Antibody variants against a Brevibacillus CxxH/CxxC protein

The target is a CxxH/CxxC protein from Brevibacillus, or possibly one domain of it. Its site combines an acidic helix with nonpolar residues on that helix and on neighbouring strands. The binder is an antibody Fv, numbered sequentially along each chain. All structures and outcomes here are computed rather than measured, and real binding may differ.

Target sequence: MAKTIVIQGKETPLHEEHPIRVSCMEHIETELDDYVNYHDVAPDTFSIDEVELGEIPATCMECNQPGKIVLLHVKGM

Starting design: VH: QVQLVQSGAEVKKPGASVKVSCKAFGYNMTHYRIHWVRQAPGQGLEWVGWIFTNLGLTNYAQKFQGRVTMTRDTSISTAYMELSRLRSDDTAVYYCARIRRRSSAFAIWGQGTMVTVSS VL: DIQMTQSPSSVSASVGDRVTIACRASESISDKLNWYQQRPGKAPQLLIYAASNLQSGVPSRFSGSGSGTDFTLTINSLQPEDFATYYCQQNSSYPRTFGGGTKLEIK

Structure prediction before any mutation:
Amino acid sequence: MAKTIVIQGKETPLHEEHPIRVSCMEHIETELDDYVNYHDVAPDTFSIDEVELGEIPATCMECNQPGKIVLLHVKGM
Amino acid sequence: QVQLVQSGAEVKKPGASVKVSCKAFGYNMTHYRIHWVRQAPGQGLEWVGWIFTNLGLTNYAQKFQGRVTMTRDTSISTAYMELSRLRSDDTAVYYCARIRRRSSAFAIWGQGTMVTVSS
Amino acid sequence: DIQMTQSPSSVSASVGDRVTIACRASESISDKLNWYQQRPGKAPQLLIYAASNLQSGVPSRFSGSGSGTDFTLTINSLQPEDFATYYCQQNSSYPRTFGGGTKLEIK
């Protein structure tokens, strides 16, 4: 089944092999660096207010503070 | 090698504005915030703010809120800091800086841009 | 805002001396304390990050210690190139704030 997420009100297809990550501003550089290092792709980024995360926690995956940026990989981008 | 290269010195009158540029080399500028730090002659260092060059999000020190604007043009790997309604105590060297990997320490600094505000 | 207090504001020392510089934060900043060296007319250079970690390329005669509110930069066996101004800086919260600096002068 194709993986999608709503971004800016638009249902958006994602590359299933690449994760959705959430970061605070303090850890955004670490999250970006790790994404490239582990997945060999530069992620797409969005403000957390632009993304409907559903069951994904809206907290920084590095420190559990409130998330600000969502990292993911959009198909066709 | 990673480096930041800033625009040249500026001389301005009180009430004017100045826009300083900071061009990034050797890395993807959209992966790191650019911080701005200033230093008045013979004085210490003062943080002005940052821009997340990817999305254009900004955070300014309260002292500069309403007078500073940080922008970027990712097509030429360049960040900008504009300071308006200049006064003599804005005379300083203005640095752009980037953090190192895995820490929020300023490991990479531009060479500085002297801004002189005088009548 | 977190205030950073450095002491002393200046120190005179000779080549070969051991020098310590203190930095105190107005509230706990855990280990989120950086040290910079600035030579006249130059941009600051990172020496120590996260209280005690030596930045790549920095000589081992520099060391940092401390946690919470009290931090120390130590320079063992002072060299001629170490005569500069030293700043501490907290990165626990915004705005990022710096100590007032310590000028290290040749005796």

In the starting model, heavy Trp50, Phe52 and Leu55 of CDR-H2 cover a nonpolar patch made of target Met25, Ile28, Leu32, Phe46 and Ile69. Arginines form salt bridges to the acidic residues: light Arg96 to target Glu26, heavy Arg33 to target Glu29, heavy Arg101 to target Asp33 and heavy Arg102 to target Asp34. Each candidate is one edit of the parent, meaning the best design so far, and is compared with it.

1. The heavy L57R variant is predicted to associate with the target far less readily than the parent. Heavy Leu57, in CDR-H2, only grazes target Met25 and Ile69, and with arginine there the complex has no reliable pose. A charge is probably unwelcome beside these nonpolar side chains. The starting design remains the parent.

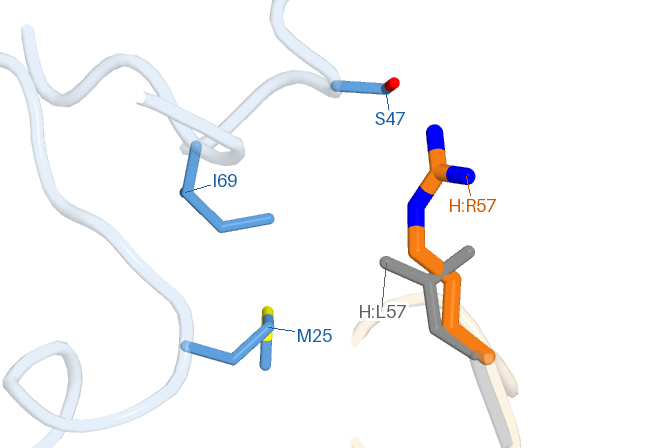
Heavy L57R overlaid on the parent's pose, with the old side chain in gray, the new one in orange, and target Met25, Ser47 and Ile69 in blue. In every panel, a dashed line is a polar contact in that particular model; the description keeps to bonds found in a majority of the models.

2. Per the model, heavy F52G probably lowers affinity for the target sharply. The ring of heavy Phe52 lies against target Met25, Ile28, Leu32 and Ile69. The glycine variant cannot be placed with confidence, plausibly because removing the side chain leaves a hole in the middle of the nonpolar contact. The edit is dropped.

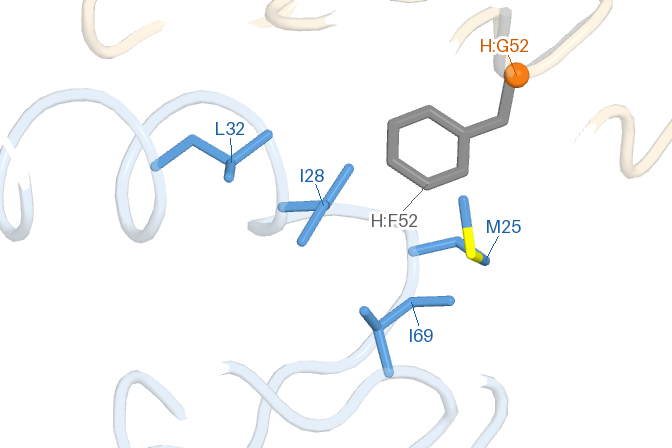
Heavy F52G overlaid on the parent's pose, with target Met25, Ile28, Leu32 and Ile69.

3. Heavy R102Y is assessed, and the predicted verdict is a large loss. Heavy Arg102, in CDR-H3, pairs with target Asp34 in the parent, while the variant has no dependable pose. Tyrosine cannot form that salt bridge, and its rigid ring may fit poorly where a flexible chain lies. The parent stands.

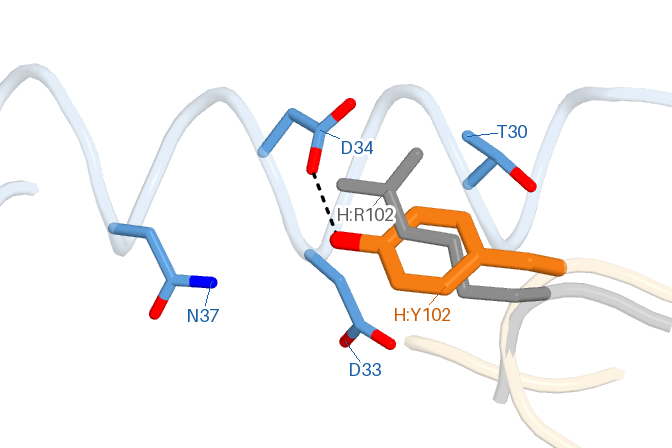
Heavy R102Y beside target Thr30, Asp33, Asp34 and Asn37.

4. Predicted affinity for the target after heavy R102S is greatly reduced. Serine also gives up the salt bridge to target Asp34, and the pose is again uncertain. Bulk alone cannot explain both results at this position, so reach, flexibility or charge may matter. Arginine stays.

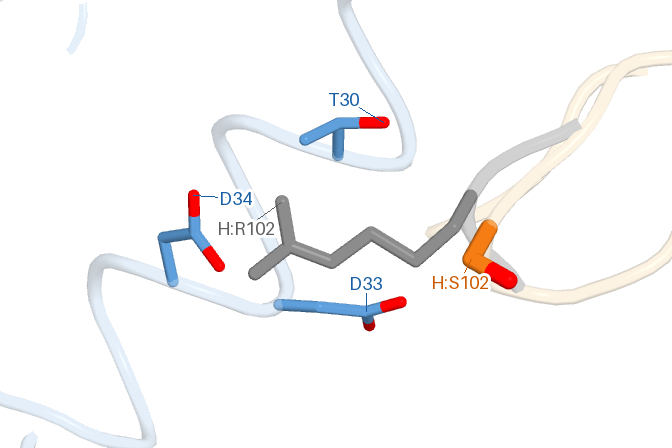
Heavy R102S beside target Thr30, Asp33 and Asp34.

5. For heavy L57G, computed affinity is flagged as far down. Glycine removes leucine's slight contact with target Met25 and Ile69, and no trustworthy complex emerges. So small a contact hardly explains so large a loss, though glycine may also loosen CDR-H2. The parent is unchanged.

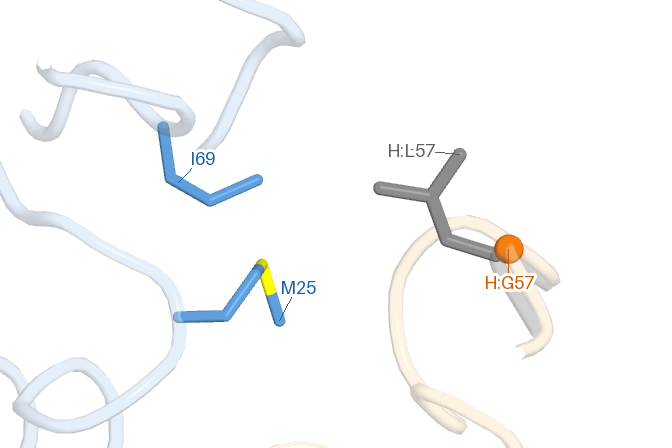
Heavy L57G overlaid on the parent's pose, with target Met25 and Ile69.

6. The heavy I99F variant is expected to associate much less readily than the parent. Heavy Ile99, at the base of CDR-H3, rests against target Glu29. With phenylalanine the model settles on no clear arrangement, which suggests that the space is too tight for a ring. Isoleucine is kept.

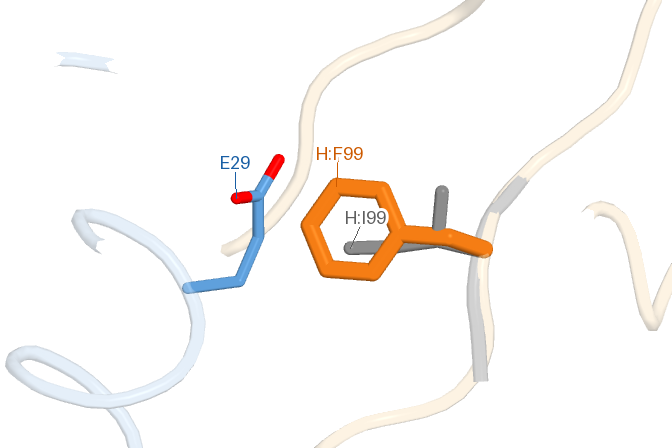
Heavy I99F overlaid on the parent's pose, with target Glu29.

7. According to the model, heavy F52V probably lowers affinity a great deal. Valine is nonpolar but likely too short to span target Met25, Ile28, Leu32 and Ile69 as phenylalanine does, and its pose is unresolved. Together with the glycine result, this points to a need for a broad side chain. Phenylalanine stays.

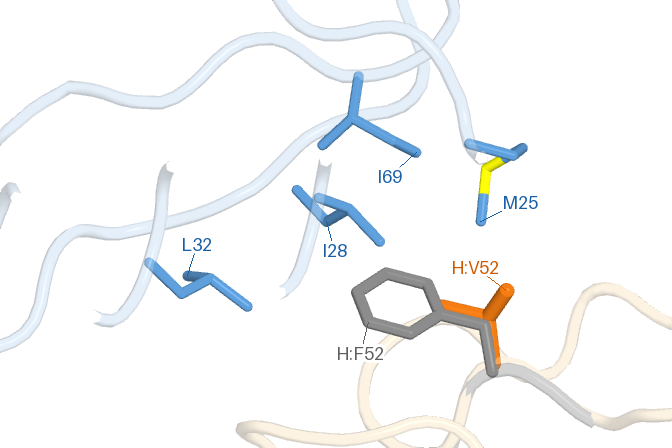
Heavy F52V overlaid on the parent's pose, with target Met25, Ile28, Leu32 and Ile69.

8. Heavy L57F is assessed, and the predicted verdict is a gain. Where leucine barely reaches target Met25 and Ile69, phenylalanine packs against both and against target Ser47. Elsewhere, heavy Leu55 gains contact with target Ile69, and heavy Arg102 gains a salt bridge to target Asp33. The ring seems to fill out the nonpolar contact in a way that neither arginine nor glycine can. This candidate becomes the parent.

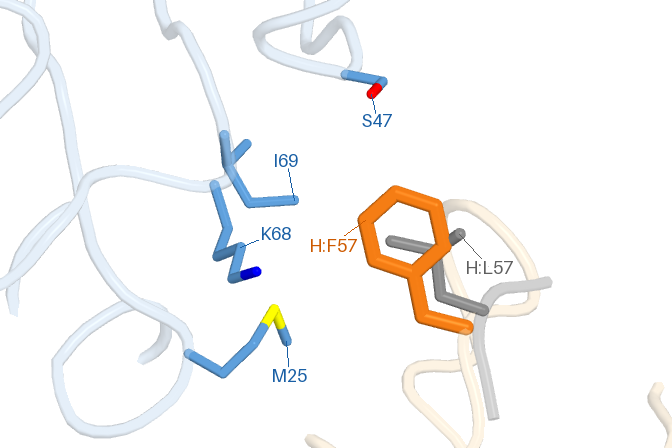
Heavy L57F beside target Met25, Ser47, Lys68 and Ile69.

9. Modelled affinity after heavy R33I is improved. Heavy Arg33, in CDR-H1, lies against target Met25 and Glu29, with a hydrogen bond to the backbone of the first, and a salt bridge and a backbone hydrogen bond to the second. Isoleucine keeps only the packing on target Glu29. However, heavy His35 now touches and hydrogen-bonds to that glutamate, and heavy Trp50 reaches target Ile28. Heavy His31, Tyr32 and Phe52 lose contact with target Leu32, Glu29 and Met25, respectively. The compact side chain may let the helix settle into a better seat, outweighing the lost salt bridge. The edit is carried forward with heavy L57F.

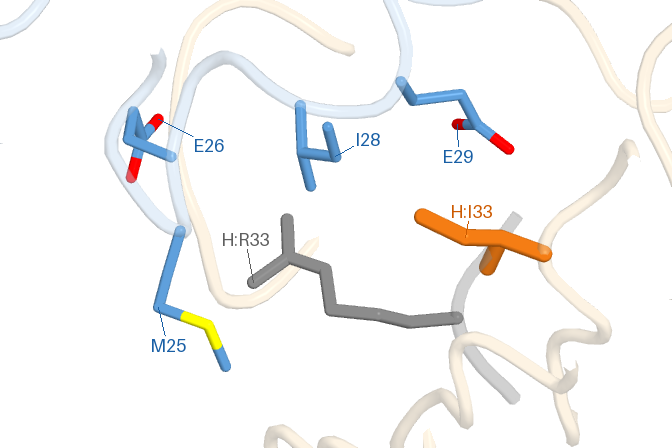
Heavy R33I beside target Met25, Glu26, Ile28 and Glu29.

10. For heavy N54F, predicted affinity is flagged as sharply down. Heavy Asn54, in CDR-H2, hydrogen-bonds to target Thr45, and the variant has no convincing pose. Phenylalanine cannot make that bond and may crowd the strand, so this spot appears to suit a small polar residue. The edit is discarded.

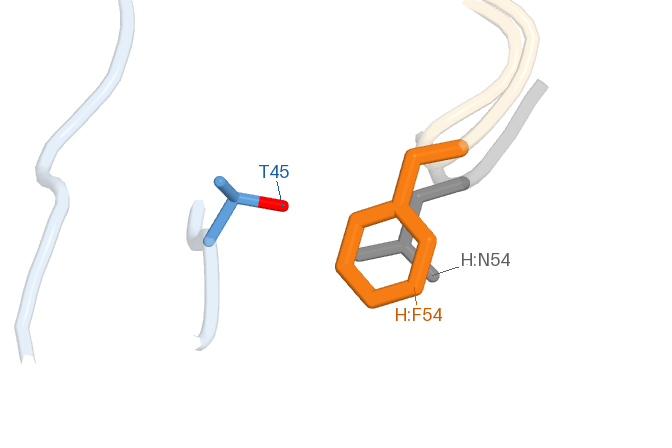
Heavy N54F beside target Thr45.

11. The heavy R101N variant is predicted to associate far less readily than the parent. In the current parent, heavy Arg101 of CDR-H3 lies along target Val36 and hydrogen-bonds to target Asn37. Asparagine only brushes target Asp33 and Val36, and is probably too short. Heavy His35 also loses its packing on target Glu29. New polar contacts, from light Tyr94 and Arg96 to that glutamate and from heavy Asn54 to the backbone of target Thr45, do not compensate. Arginine stays.

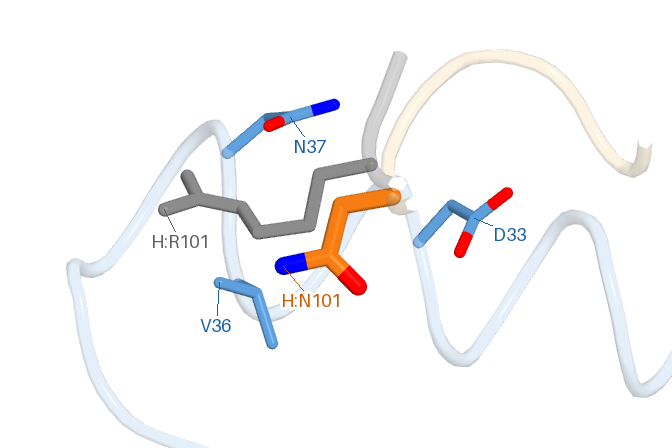
Heavy R101N beside target Asp33, Val36 and Asn37.

12. Per the model, heavy S104L probably boosts affinity for the target. Heavy Ser104, in CDR-H3, makes only glancing contact with target Asp33, whereas leucine sits against target Glu29, Thr30 and Asp33. Even acidic and polar residues have carbon atoms to pack against, and leucine likely benefits by covering them. This candidate is the new parent, retaining heavy L57F and R33I.

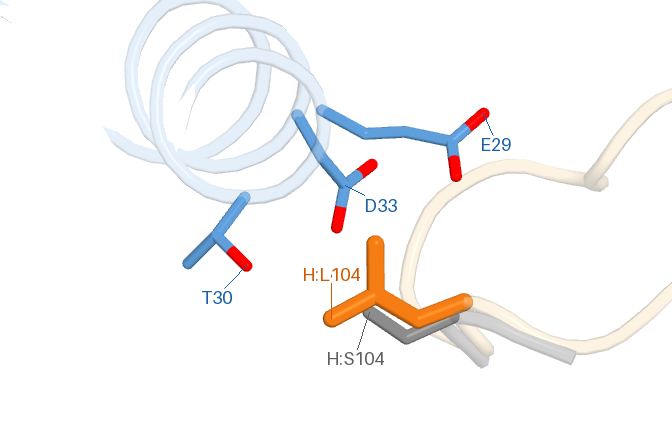
Heavy S104L beside target Glu29, Thr30 and Asp33.

13. Heavy R102V is assessed, and the computed verdict is a loss. In this parent, heavy Arg102 hydrogen-bonds through its backbone to target Asp33 and leans on target Asn37. Valine keeps the backbone bond but loses the packing, presumably because its short, branched side chain cannot reach. The parent stands.

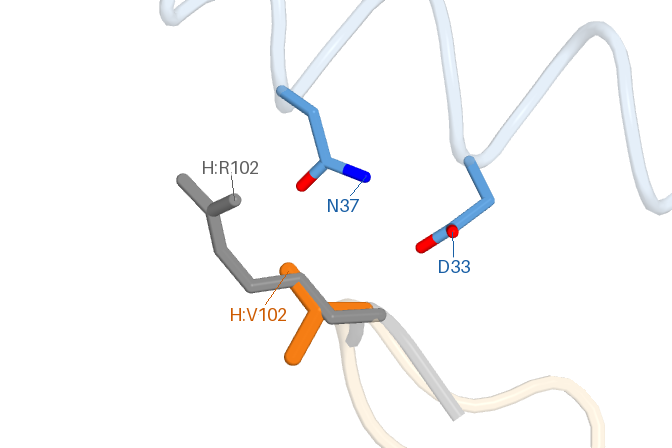
Heavy R102V beside target Asp33 and Asn37.

14. Expected affinity after heavy R101G is greatly reduced. Arginine packs against target Val36 and hydrogen-bonds to its backbone and to target Asn37, while glycine merely skims target Asp33. Heavy His35 and Leu104 lose packing on target Glu29 and Asp33, respectively, and light Tyr94 loses its backbone bond to target Glu26. Light Tyr94 and Arg96 again pick up target Glu29 without making up the difference. As with asparagine, lost reach is the likely cause, and the edit is dropped.

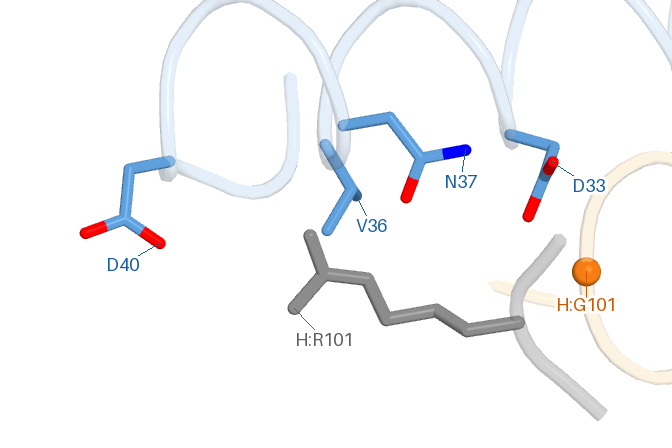
Heavy R101G beside target Asp33, Val36, Asn37 and Asp40.

15. For heavy H35K, modelled affinity is flagged as far down. Heavy His35, in CDR-H1, touches and hydrogen-bonds to target Glu29, and lysine keeps the packing and forms a salt bridge. Heavy Ile33, heavy Asn54 and light Tyr94 gain contacts, but heavy Leu55, Phe57 and Ile99 lose their packing on target Thr45, Ser47 and Glu29, respectively. Burying a charge and disturbing that packing may cost more than the ion pair returns. Histidine is kept.

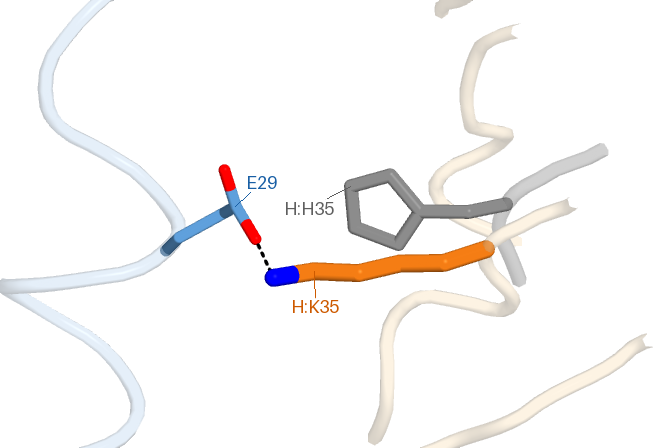
Heavy H35K beside target Glu29.

16. The light Y94H variant is predicted to associate about as readily as the parent. Light Tyr94, in CDR-L3, rests on target Glu26 and hydrogen-bonds to it through the backbone. Histidine also packs against and hydrogen-bonds to that glutamate, so the two rings seem to serve similarly. The edit is not carried forward.

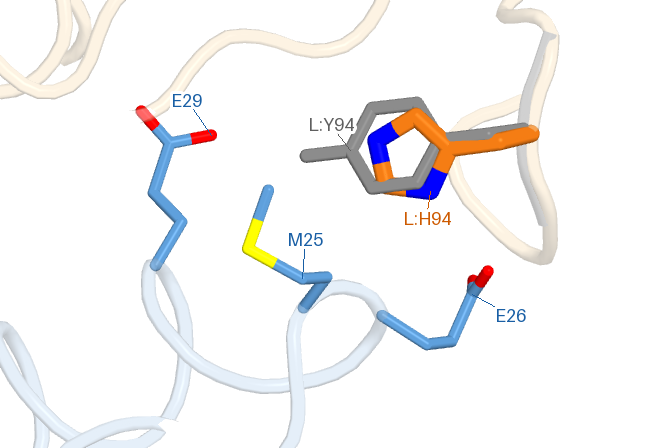
Light Y94H beside target Met25, Glu26 and Glu29.

17. According to the model, light S93N probably leaves affinity about the same. Serine and asparagine at this CDR-L3 position both make only marginal contact with target Glu26. Exchanging small polar residues at the rim apparently changes little, and the parent stays.

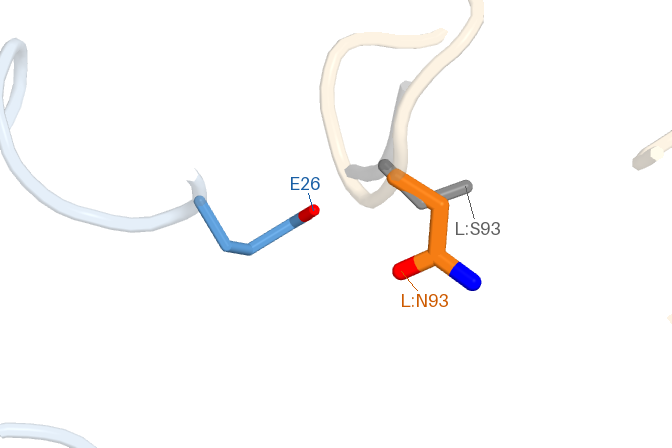
Light S93N beside target Glu26.

18. Heavy R102M is assessed, and the predicted verdict is roughly neutral. Methionine preserves both the backbone hydrogen bond to target Asp33 and the packing on target Asn37, although light Tyr94 loses its backbone bond to target Glu26. Set beside valine, this suggests that a long, flexible chain matters more than charge in this parent. The tyrosine and serine results on the starting design fit that reading too. Arginine is retained.

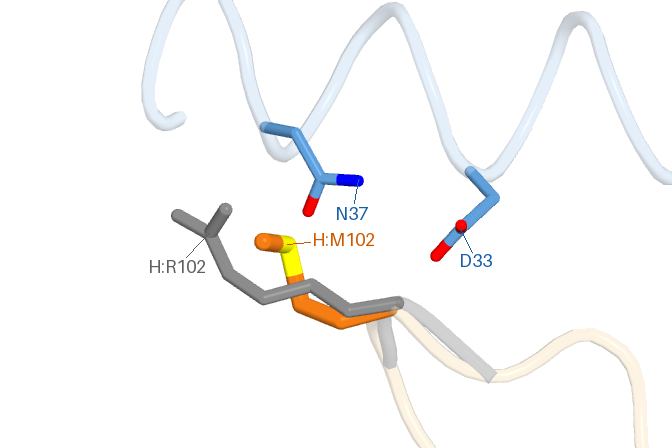
Heavy R102M beside target Asp33 and Asn37.

The best design overall is candidate 12, which carries heavy R33I, L57F and S104L. It is predicted to bind far better than the starting design, and its interface is modelled with confidence.

Final design: VH: QVQLVQSGAEVKKPGASVKVSCKAFGYNMTHYIIHWVRQAPGQGLEWVGWIFTNLGFTNYAQKFQGRVTMTRDTSISTAYMELSRLRSDDTAVYYCARIRRRSLAFAIWGQGTMVTVSS VL: DIQMTQSPSSVSASVGDRVTIACRASESISDKLNWYQQRPGKAPQLLIYAASNLQSGVPSRFSGSGSGTDFTLTINSLQPEDFATYYCQQNSSYPRTFGGGTKLEIK

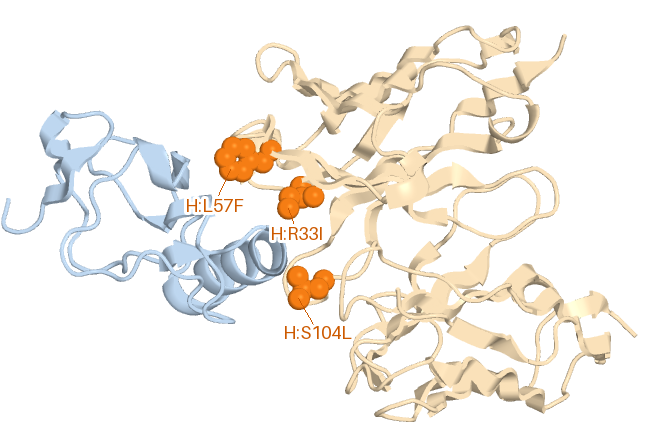
The whole final complex, with the target in pale blue, the binder in pale orange and the side chains that differ from the start as orange spheres.

The predictions favor a binder that covers the target's nonpolar patch with large hydrophobic side chains from CDR-H2. Heavy Trp50 lies on target Met25 and Ile28, and heavy Phe52 on target Ile28, Leu32 and Thr45. Heavy Leu55 covers target Thr45, Phe46 and Ile69, and heavy Phe57 covers target Met25, Ser47 and Ile69. Phenylalanine is the best residue tried at heavy 52 and 57, while heavy 54 favors asparagine, with its hydrogen bond to target Thr45.

Along the acidic helix, the predictions favor close fit over simple charge matching. Target Glu29 is best surrounded by aliphatic side chains at heavy 33, 99 and 104, with histidine at heavy 35 as its hydrogen-bond partner. Heavy 101 favors arginine, which reaches target Val36 and Asn37, and heavy 102 a long, flexible chain such as arginine or methionine. Near target Glu26, light 93 and 94 tolerate the conservative edits tried.

The changes to avoid, by these predictions, are shortening heavy 52, 57, 101 or 102, putting a positive charge at heavy 35 or 57, and placing an aromatic ring at heavy 54, 99 or 102.